# A nanobody at a ryanodine receptor Ryr domain

Our starting design is a nanobody that sits against a mostly helical surface of a ryanodine receptor Ryr domain-containing protein.

Target sequence: MNQNIELIAKVCHSVNKAYCESINDFSQVDWEDAPEWQVDSAINGVKYHLENDVTPEQSHESWLKQKLEEGWVYGKEKDAELKTHPCIMRYDELPKRQQAKDKLFKSVVDSFKGQQHV

Starting nanobody: QVQLQESGGGLVQAGGSLRLSCAASGTNFKYLVMGWYRQAPGKERELVAGIGGLGSTDYADSVKSRFTISRDNAKNTVYLQMNSLKPEDTAVYYCAAALPWRFDYDYWGQGTQVTVSS

Structure prediction before any mutation:
């Protein structure tokens, strides 16, 4: 892999910010102003998707399986003591805005993987 | 799937030290965002310290300079070094993990009790 991982992470961040603004969410800052944890998370998320071919649905369903086995149930608020979580549902039942953010992230990363295909 | 197991809790006198460990099993440890949370009786669970996959750290104000989070990716383990312990640090301490970029997919350990006597 000969990609600039930080550049890919910056593109992912910028695309997410633009998507958020399209749905009236102005909470995202420019990449240059992002806190260290957000930069770390974006770069590491790019690395994860470059090194693993896992779709957002596969990640969700794998997590969901474990949560159900541990006795977690749907709840409007996340609460680890009560074992409630708002994402305890099948992937296709998640809000479309959540699905979109994850699909956009992976789609950007996959576009840079395409530079390696012959 | 991610399984987390805490250890190192116990009874300690004020001013003393403890080191908590969290062993992770499953895949993808190096990509996970790891954290320590604590919950005292009658209180909400609160973040104590977090560490990203690239090593960025964050600490609650109440524990800054006294606690240090670290990780060893070769051993799939995250640590919390707790120095200068106070009775108000008494709580159940939980190890937590999340996938990078989208923290909705978290995983939790069973917790370990830390009791600081005056």
């Amino acid at each position: 892999m000969n990609q600039n991982i930080e550049l890919i992470a910056k593109v992912c961040h910028s695309v997410n910010k633009a998507y958020c603004e399209s749905i009236n969410d102005f909470s995202q800052v420019d990449w240059e102003d992002a806190p260290e944890w957000q930069v770390d998370s974006a770069i590491n998320g790019v690395k994860y998707h470059l090194e693993n071919d896992v779709t957002p649905e596969q990640s969700h369903e794998s997590w969901l399986k474990q949560k159900l086995e541990e006795g977690w149930v749907y709840g409007k608020e996340k609460d680890a003591e009560l074992k409630t979580h708002p994402c305890i549902m099948r992937y296709d039942e998640l809000p479309k805005r959540q699905q979109a953010k994850d699909k956009l992230f992976k789609s950007v990363v996959d576009s840079f993987k395409g530079q390696q295909h012959v | 799937q991610v399984q987390l197991q805490e250890s190192g809790g116990g009874l300690v006198q004020a001013g003393g030290s403890l080191r908590l460990s969290c062993a992770a099993s499953g895949t993808n440890f190096k990509y996970l965002v790891m954290g320590w949370y604590r919950q005292a009786p009658g209180k909400e669970r609160e973040l104590v310290a977090g560490i990203g996959g690239l090593g960025s750290t964050d600490y609650a104000d109440s524990v800054k300079s006294r606690f240090t989070i670290s990780r060893d990716n070769a051993k799939n383990t995250v640590y919390l070094q707790m120095n200068s312990l106070k009775p108000e640090d008494t709580a159940v301490y939980y190890c937590a993990a999340a996938l990078p970029w989208r923290f909705d997919y978290d995983y939790w350990g069973q917790g370990t009790q830390v009791t600081v006597s005056s």

Numbering is sequential along each chain, with no antibody scheme. The binder's CDR1 lies by target Tyr48 and Glu51, and CDR2 gathers around target Asp40. CDR3 reaches from target Ser41 across to Trp63, Lys78 and Asp102, with framework contacts at the edge.

All structures here are models, and every effect on binding is an estimate that no experiment has checked. Each mutant is built on, and compared with, the best design so far.

## 1. K30E/W101F

Binder Lys30 forms a salt bridge with target Glu51, while binder Trp101 lies against target Asn16, Ala42, Lys101 and Phe105. The mutant is a much poorer predicted binder. Glu30 puts a negative charge beside Glu51, and Phe101 keeps Phe105 but otherwise shifts to target His49 and Ser59. Charge repulsion and the smaller ring could each contribute.

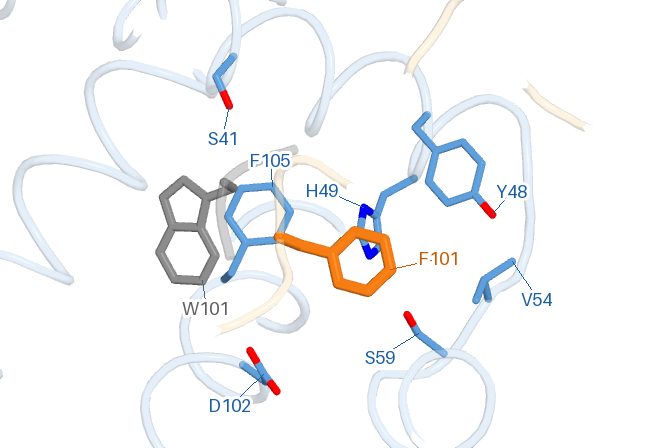
W101F near target Ser41, His49, Ser59 and Phe105, with the old side chain gray, the new one orange and target residues blue. These views use one predicted model apiece and draw its polar contacts as dashes; the discussion ignores those that don't recur across predictions.

## 2. S56G

Binder Ser56 touches target Glu36 and hydrogen-bonds to target Asp40 through both side chain and backbone. The substitution is predicted to be deleterious. Gly56 retains only the backbone bond, suggesting that the hydroxyl helps hold CDR2 against this acidic patch.

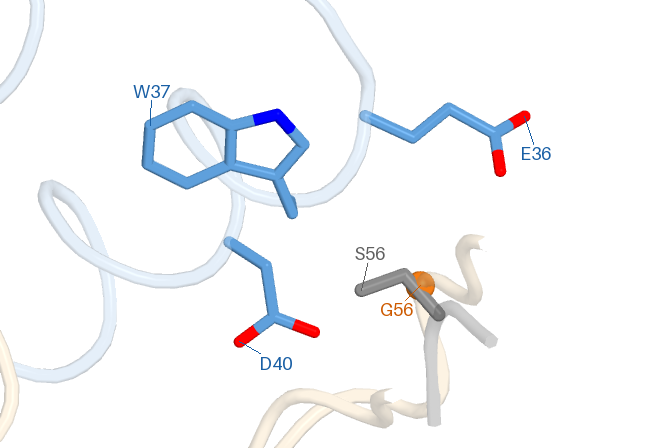
S56G beside target Glu36, Trp37 and Asp40.

## 3. N28L

In CDR1, binder Asn28 rests against target Tyr48. Here the predicted effect is positive. Leu28 meets the same ring, and binder Tyr31 gains a hydrogen bond to target Asn52, although a few contacts elsewhere lapse. A hydrophobic side chain probably suits the aromatic surface better than an amide. We carry Leu28 forward.

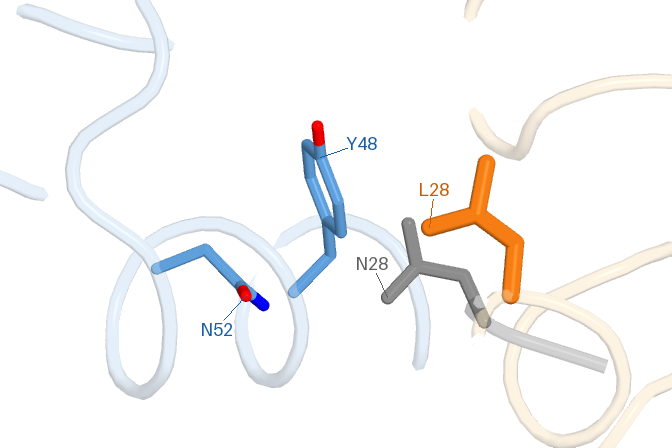
N28L with target Tyr48 and Asn52.

## 4. S56T/Y107W

Binder Ser56 bonds to target Asp40, and binder Tyr107 leans on target Trp63 and Gln66. This mutant is expected to be a stronger binder. Thr56 preserves the Asp40 bonds and also reaches target Trp37, plausibly through its extra methyl group. Trp107 stays against Trp63 and hydrogen-bonds to Gln66. Either could explain the gain, and both are kept.

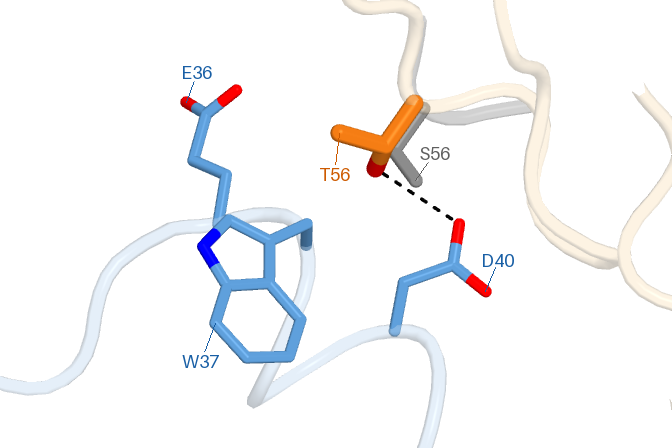
S56T among target Glu36, Trp37 and Asp40.

## 5. G53E/T56Q

Binder Gly53 offers a backbone hydrogen bond to target Asp40, which binder Thr56 also engages. The predicted effect is strongly negative. The model finds no reliable placement for this binder, so we cannot read new contacts. A glutamate near Asp40 might be repelled, and glutamine may be too long to replace threonine.

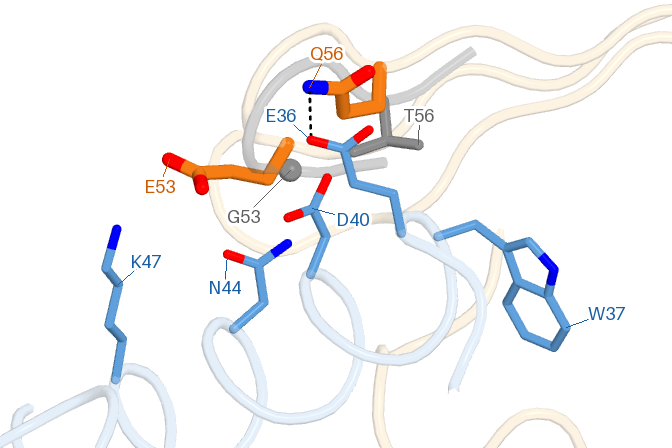
G53E/T56Q with target Glu36, Trp37, Asp40, Asn44 and Lys47.

## 6. G52H/D106Y

Binder Gly52 only grazes target Asp40. Binder Asp106 forms a salt bridge with target Lys78 and backbone bonds to target Trp63 and Lys67. We get a poorer predicted binder. His52 contacts target Trp37 and Asp40. Tyr106 keeps the backbone bonds and lies against Lys78 and target His85, while binder Asp104 takes up the salt bridge. Crowding in CDR2 or the lost charge may be responsible.

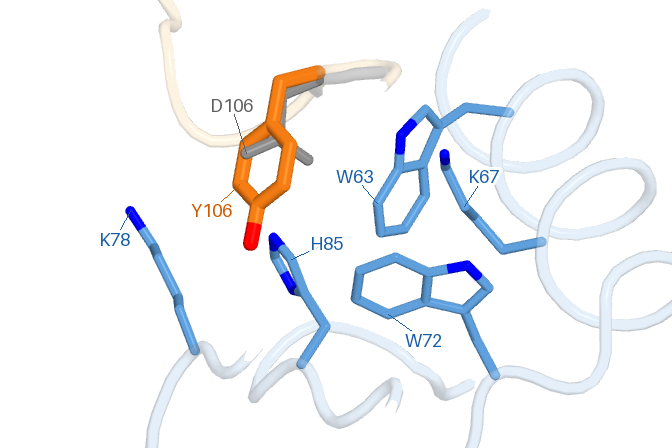
D106Y with target Trp63, Lys67, Trp72, Lys78 and His85.

## 7. G52K/D104V

Binder Gly52 sits at the fringe of target Asp40. Binder Asp104 touches target Cys87 and hydrogen-bonds to target Gln98 and, through its backbone, His85. The pair is predicted to be highly deleterious. Val104 loses the Gln98 bond. Lys52 presses against target Trp37 and Asp40 without forming a salt bridge, and binder Gly55 and Thr56 lose their backbone bonds to Asp40. Bulk may be displacing CDR2, though valine could share the blame.

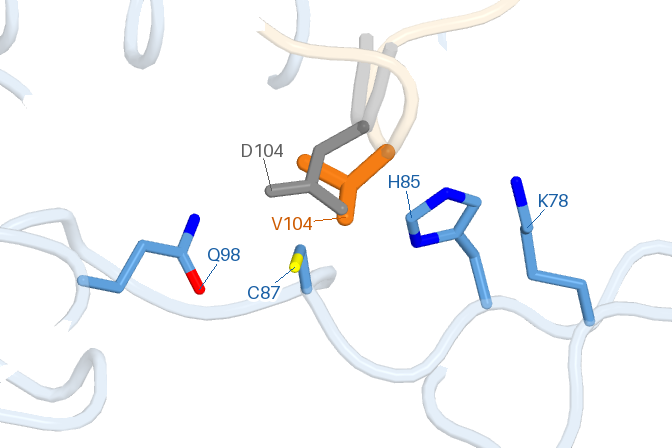
D104V with target Lys78, His85, Cys87 and Gln98.

## 8. F103L/Y105Q

Binder Phe103 contacts target Trp37 and Ser41, with a backbone bond to target Lys78. Binder Tyr105 lies against target His60 and Trp63, hydrogen-bonding to the histidine. The change is predicted to be neutral. Leu103 makes little contact, while Gln105 keeps Trp63 and bonds to target Ser59. Neither ring seems indispensable, but the best design so far stands.

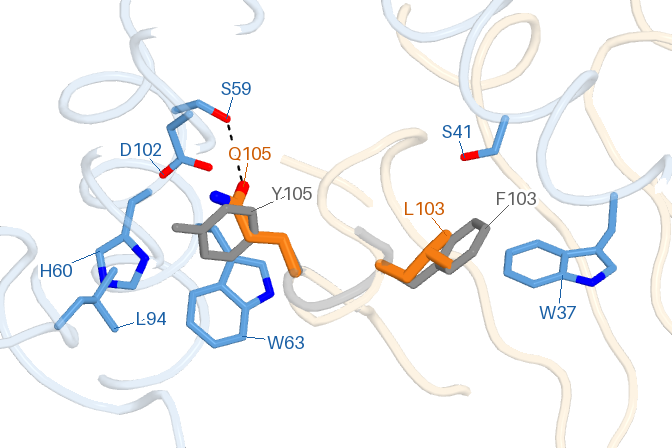
F103L/Y105Q with target Trp37, Ser41, Ser59, His60 and Trp63.

## 9. P100G/F103P

Binder Pro100 rests on target Ser41, Asn44 and Gly45, and binder Phe103 on target Trp37 and Ser41. The result is a better predicted binder. Gly100 hardly meets the target, and Pro103 retains just the backbone bond to target Lys78. However, binder Trp101 now lies against target Asn44, Gly45 and Tyr48. Moving the proline may reshape CDR3 and give the tryptophan a better seat. Both substitutions carry forward, their separate contributions unknown.

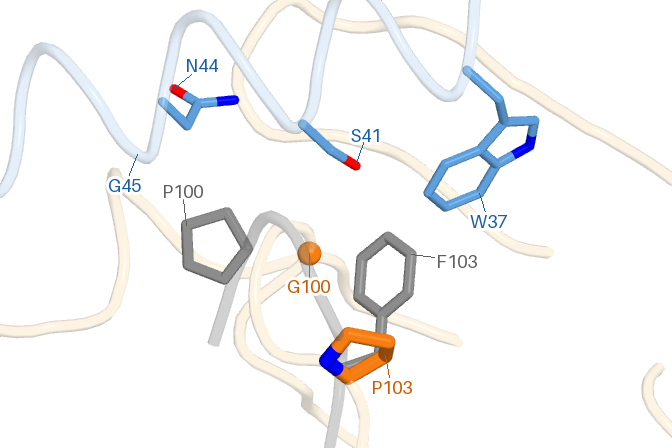
P100G/F103P with target Trp37, Ser41, Asn44 and Gly45.

## 10. G53F/R102H

Binder Gly53 bonds through its backbone to target Asp40. Binder Arg102 now forms a salt bridge with target Asp102 and hydrogen bonds to target Ser59 and the Pro56 backbone. This mutant is expected to be a far weaker binder. His102 touches target Gln98 and hydrogen-bonds to Asp102, but loses the rest of that network, probably for lack of length and charge. Phe53 reaches target Asn44, while binder Thr56 loses its backbone bond to Asp40, so both loops may suffer.

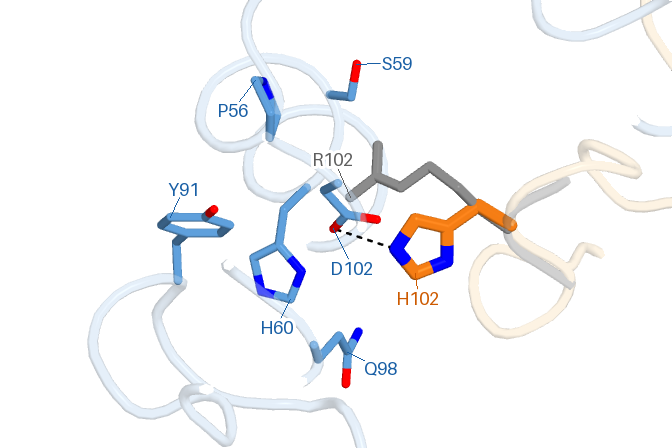
R102H with target Pro56, Ser59, Gln98 and Asp102.

## 11. G100L/R102P

Binder Gly100 skims target Ser41, and binder Arg102 links target Pro56, Ser59 and Asp102. The predicted effect is large and negative. Leu100 adds almost no contact, Pro102 has no lasting partner, and binder Trp101 leaves target Asn44 and Tyr48. Losing the arginine and distorting the loop are both plausible causes.

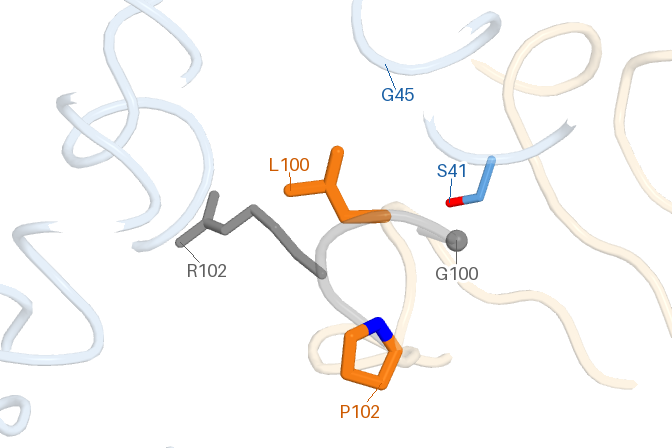
G100L/R102P near target Ser41 and Gly45, with the old binder superposed on the new pose.

## 12. T56S/W107Y

Binder Thr56 touches target Glu36, Trp37 and Asp40, and binder Trp107 meets target Trp63 and Gln66. Restoring the starting residues gives a much poorer predicted binder. Ser56 loses Trp37, Tyr107 loses the hydrogen bond to Gln66, and binder Arg102 lets go of target Pro56. This supports the value of the threonine and tryptophan pair, again without separating them.

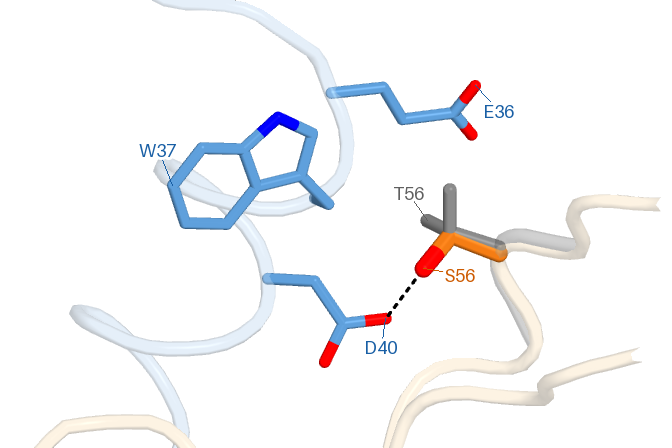
T56S beside target Glu36, Trp37 and Asp40.

## 13. L28P/G52H

Binder Leu28 lies against target Tyr48, while binder Gly52 brushes target Asp40. These substitutions are predicted to be deleterious. Pro28 makes no persistent contact, His52 again meets target Trp37 and Asp40, and binder Arg102 loses target Pro56 and Ser59. The missing leucine contact could matter, as could crowding: every mutant that enlarges position 52 fares worse, though each carries a second change.

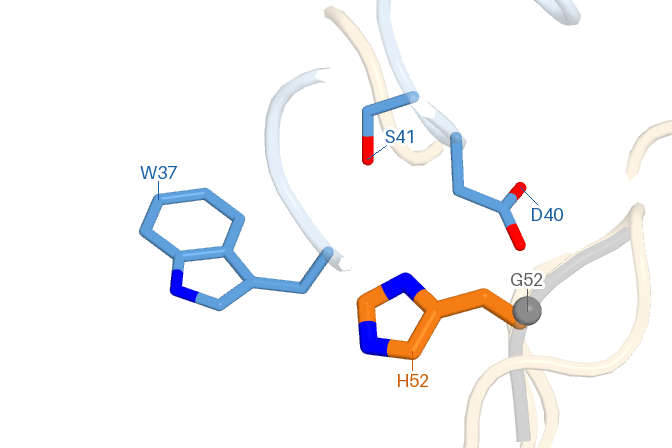
G52H with target Trp37, Asp40 and Ser41.

## 14. L54I/Y105D

Binder Leu54 contacts target Asp40 and Ile43, and binder Tyr105 contacts target His60 and Trp63. We expect a much weaker binder from this pair. Yet Ile54 and Asp105 keep the same partners, so the direct contacts do not explain the drop. Binder Arg102 does lose target Pro56. Since glutamine was tolerated at 105 in an earlier pair, the negative charge there, or branching at 54, may be the difficulty.

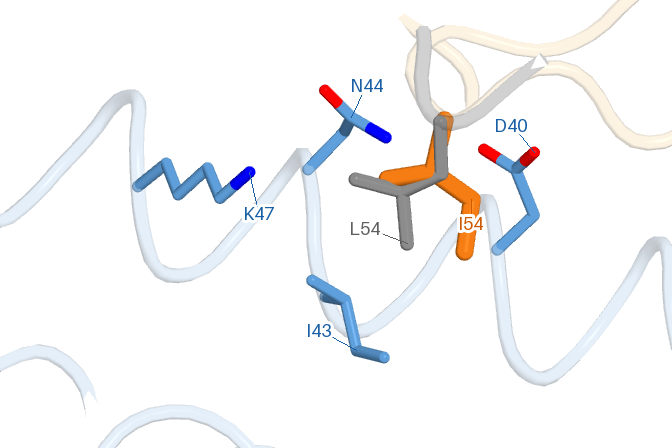
L54I with target Asp40, Ile43, Asn44 and Lys47.

## 15. Y31L/D58W

Binder Tyr31 lies along target Lys47, Tyr48 and Glu51, hydrogen-bonding to Glu51 and Asn52. Binder Asp58 has no regular partner. The predicted effect is sharply negative. Leu31 keeps Tyr48 and gains a backbone bond to target Asn44, but the tyrosine's hydrogen bonds vanish, as does binder Lys30's salt bridge. Trp58 reaches target Glu36 and Trp37, while binder Thr56 loses Trp37. CDR1 may be loosened, CDR2 crowded, or both.

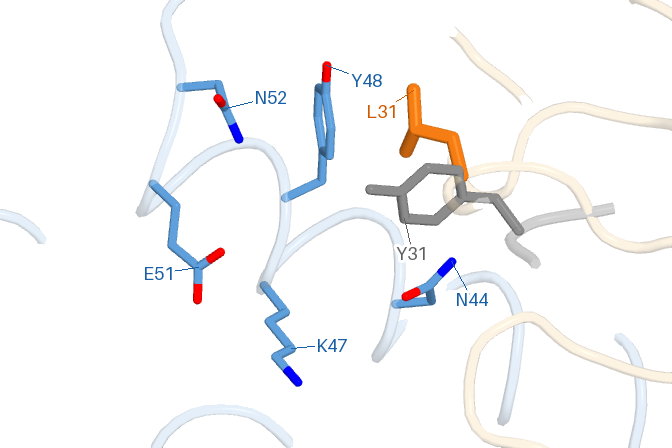
Y31L with target Asn44, Lys47, Tyr48, Glu51 and Asn52.

## 16. D104L

Binder Asp104 now forms a salt bridge with target Lys78, alongside its backbone bond to target His85 and contact with Cys87. The substitution is predicted to be neutral. Leu104 keeps the latter two, so this salt bridge appears dispensable, perhaps because binder Asp106 also pairs with Lys78. Asp104 stays.

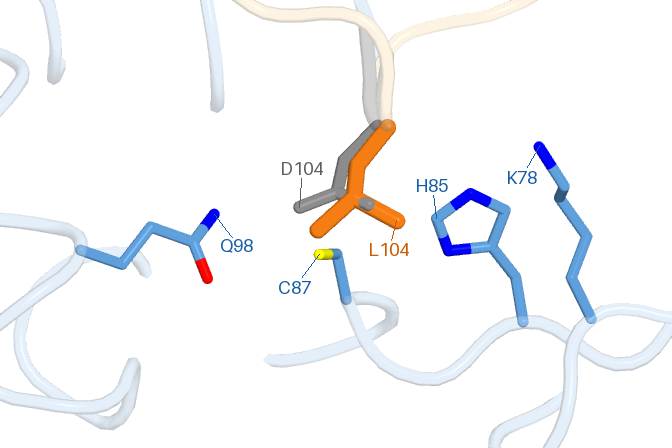
D104L with target Lys78, His85, Cys87 and Gln98.

## What the target asks of a binder

The best design overall comes from mutant 9 and carries N28L/S56T/P100G/F103P/Y107W. It is a far better predicted binder than the start, with a confidently modeled interface.

Final nanobody: QVQLQESGGGLVQAGGSLRLSCAASGTLFKYLVMGWYRQAPGKERELVAGIGGLGTTDYADSVKSRFTISRDNAKNTVYLQMNSLKPEDTAVYYCAAALGWRPDYDWWGQGTQVTVSS

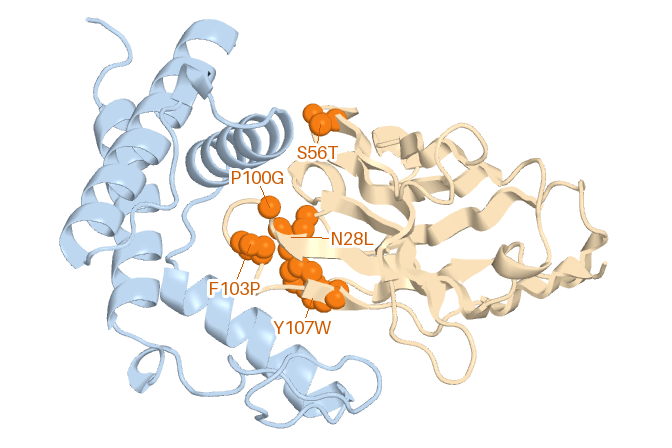
The final complex, with the target pale blue, the binder pale orange and side chains that differ from the start as orange spheres.

In CDR1, the predictions favor hydrophobic Leu28 against target Tyr48, with Lys30 and Tyr31 supplying a positive charge and a hydroxyl to target Glu51. In CDR2, they favor glycines at 52 and 53, Leu54 against target Ile43, and a small hydroxyl-bearing residue at 56, with Thr56 bonding to target Asp40 and touching Trp37.

In CDR3, they favor Gly100 and Pro103 together, with the large ring of Trp101 against target Tyr48 and Phe105. Long, positive Arg102 reaches target Asp102, Ser59 and Pro56. Binder Tyr105 and Trp107 flank target Trp63, and binder Asp106 pairs with target Lys78. Binder positions 104 and 105 allow some latitude.

The predictions argue against acids near target Asp40 or Glu51, bulk at binder positions 52 and 53, and giving up the binder's hydroxyl at 56 or arginine at 102. Most of these preferences come from paired substitutions, so the evidence is most direct for leucine at 28, against glycine at 56, and for the tolerance of leucine at 104.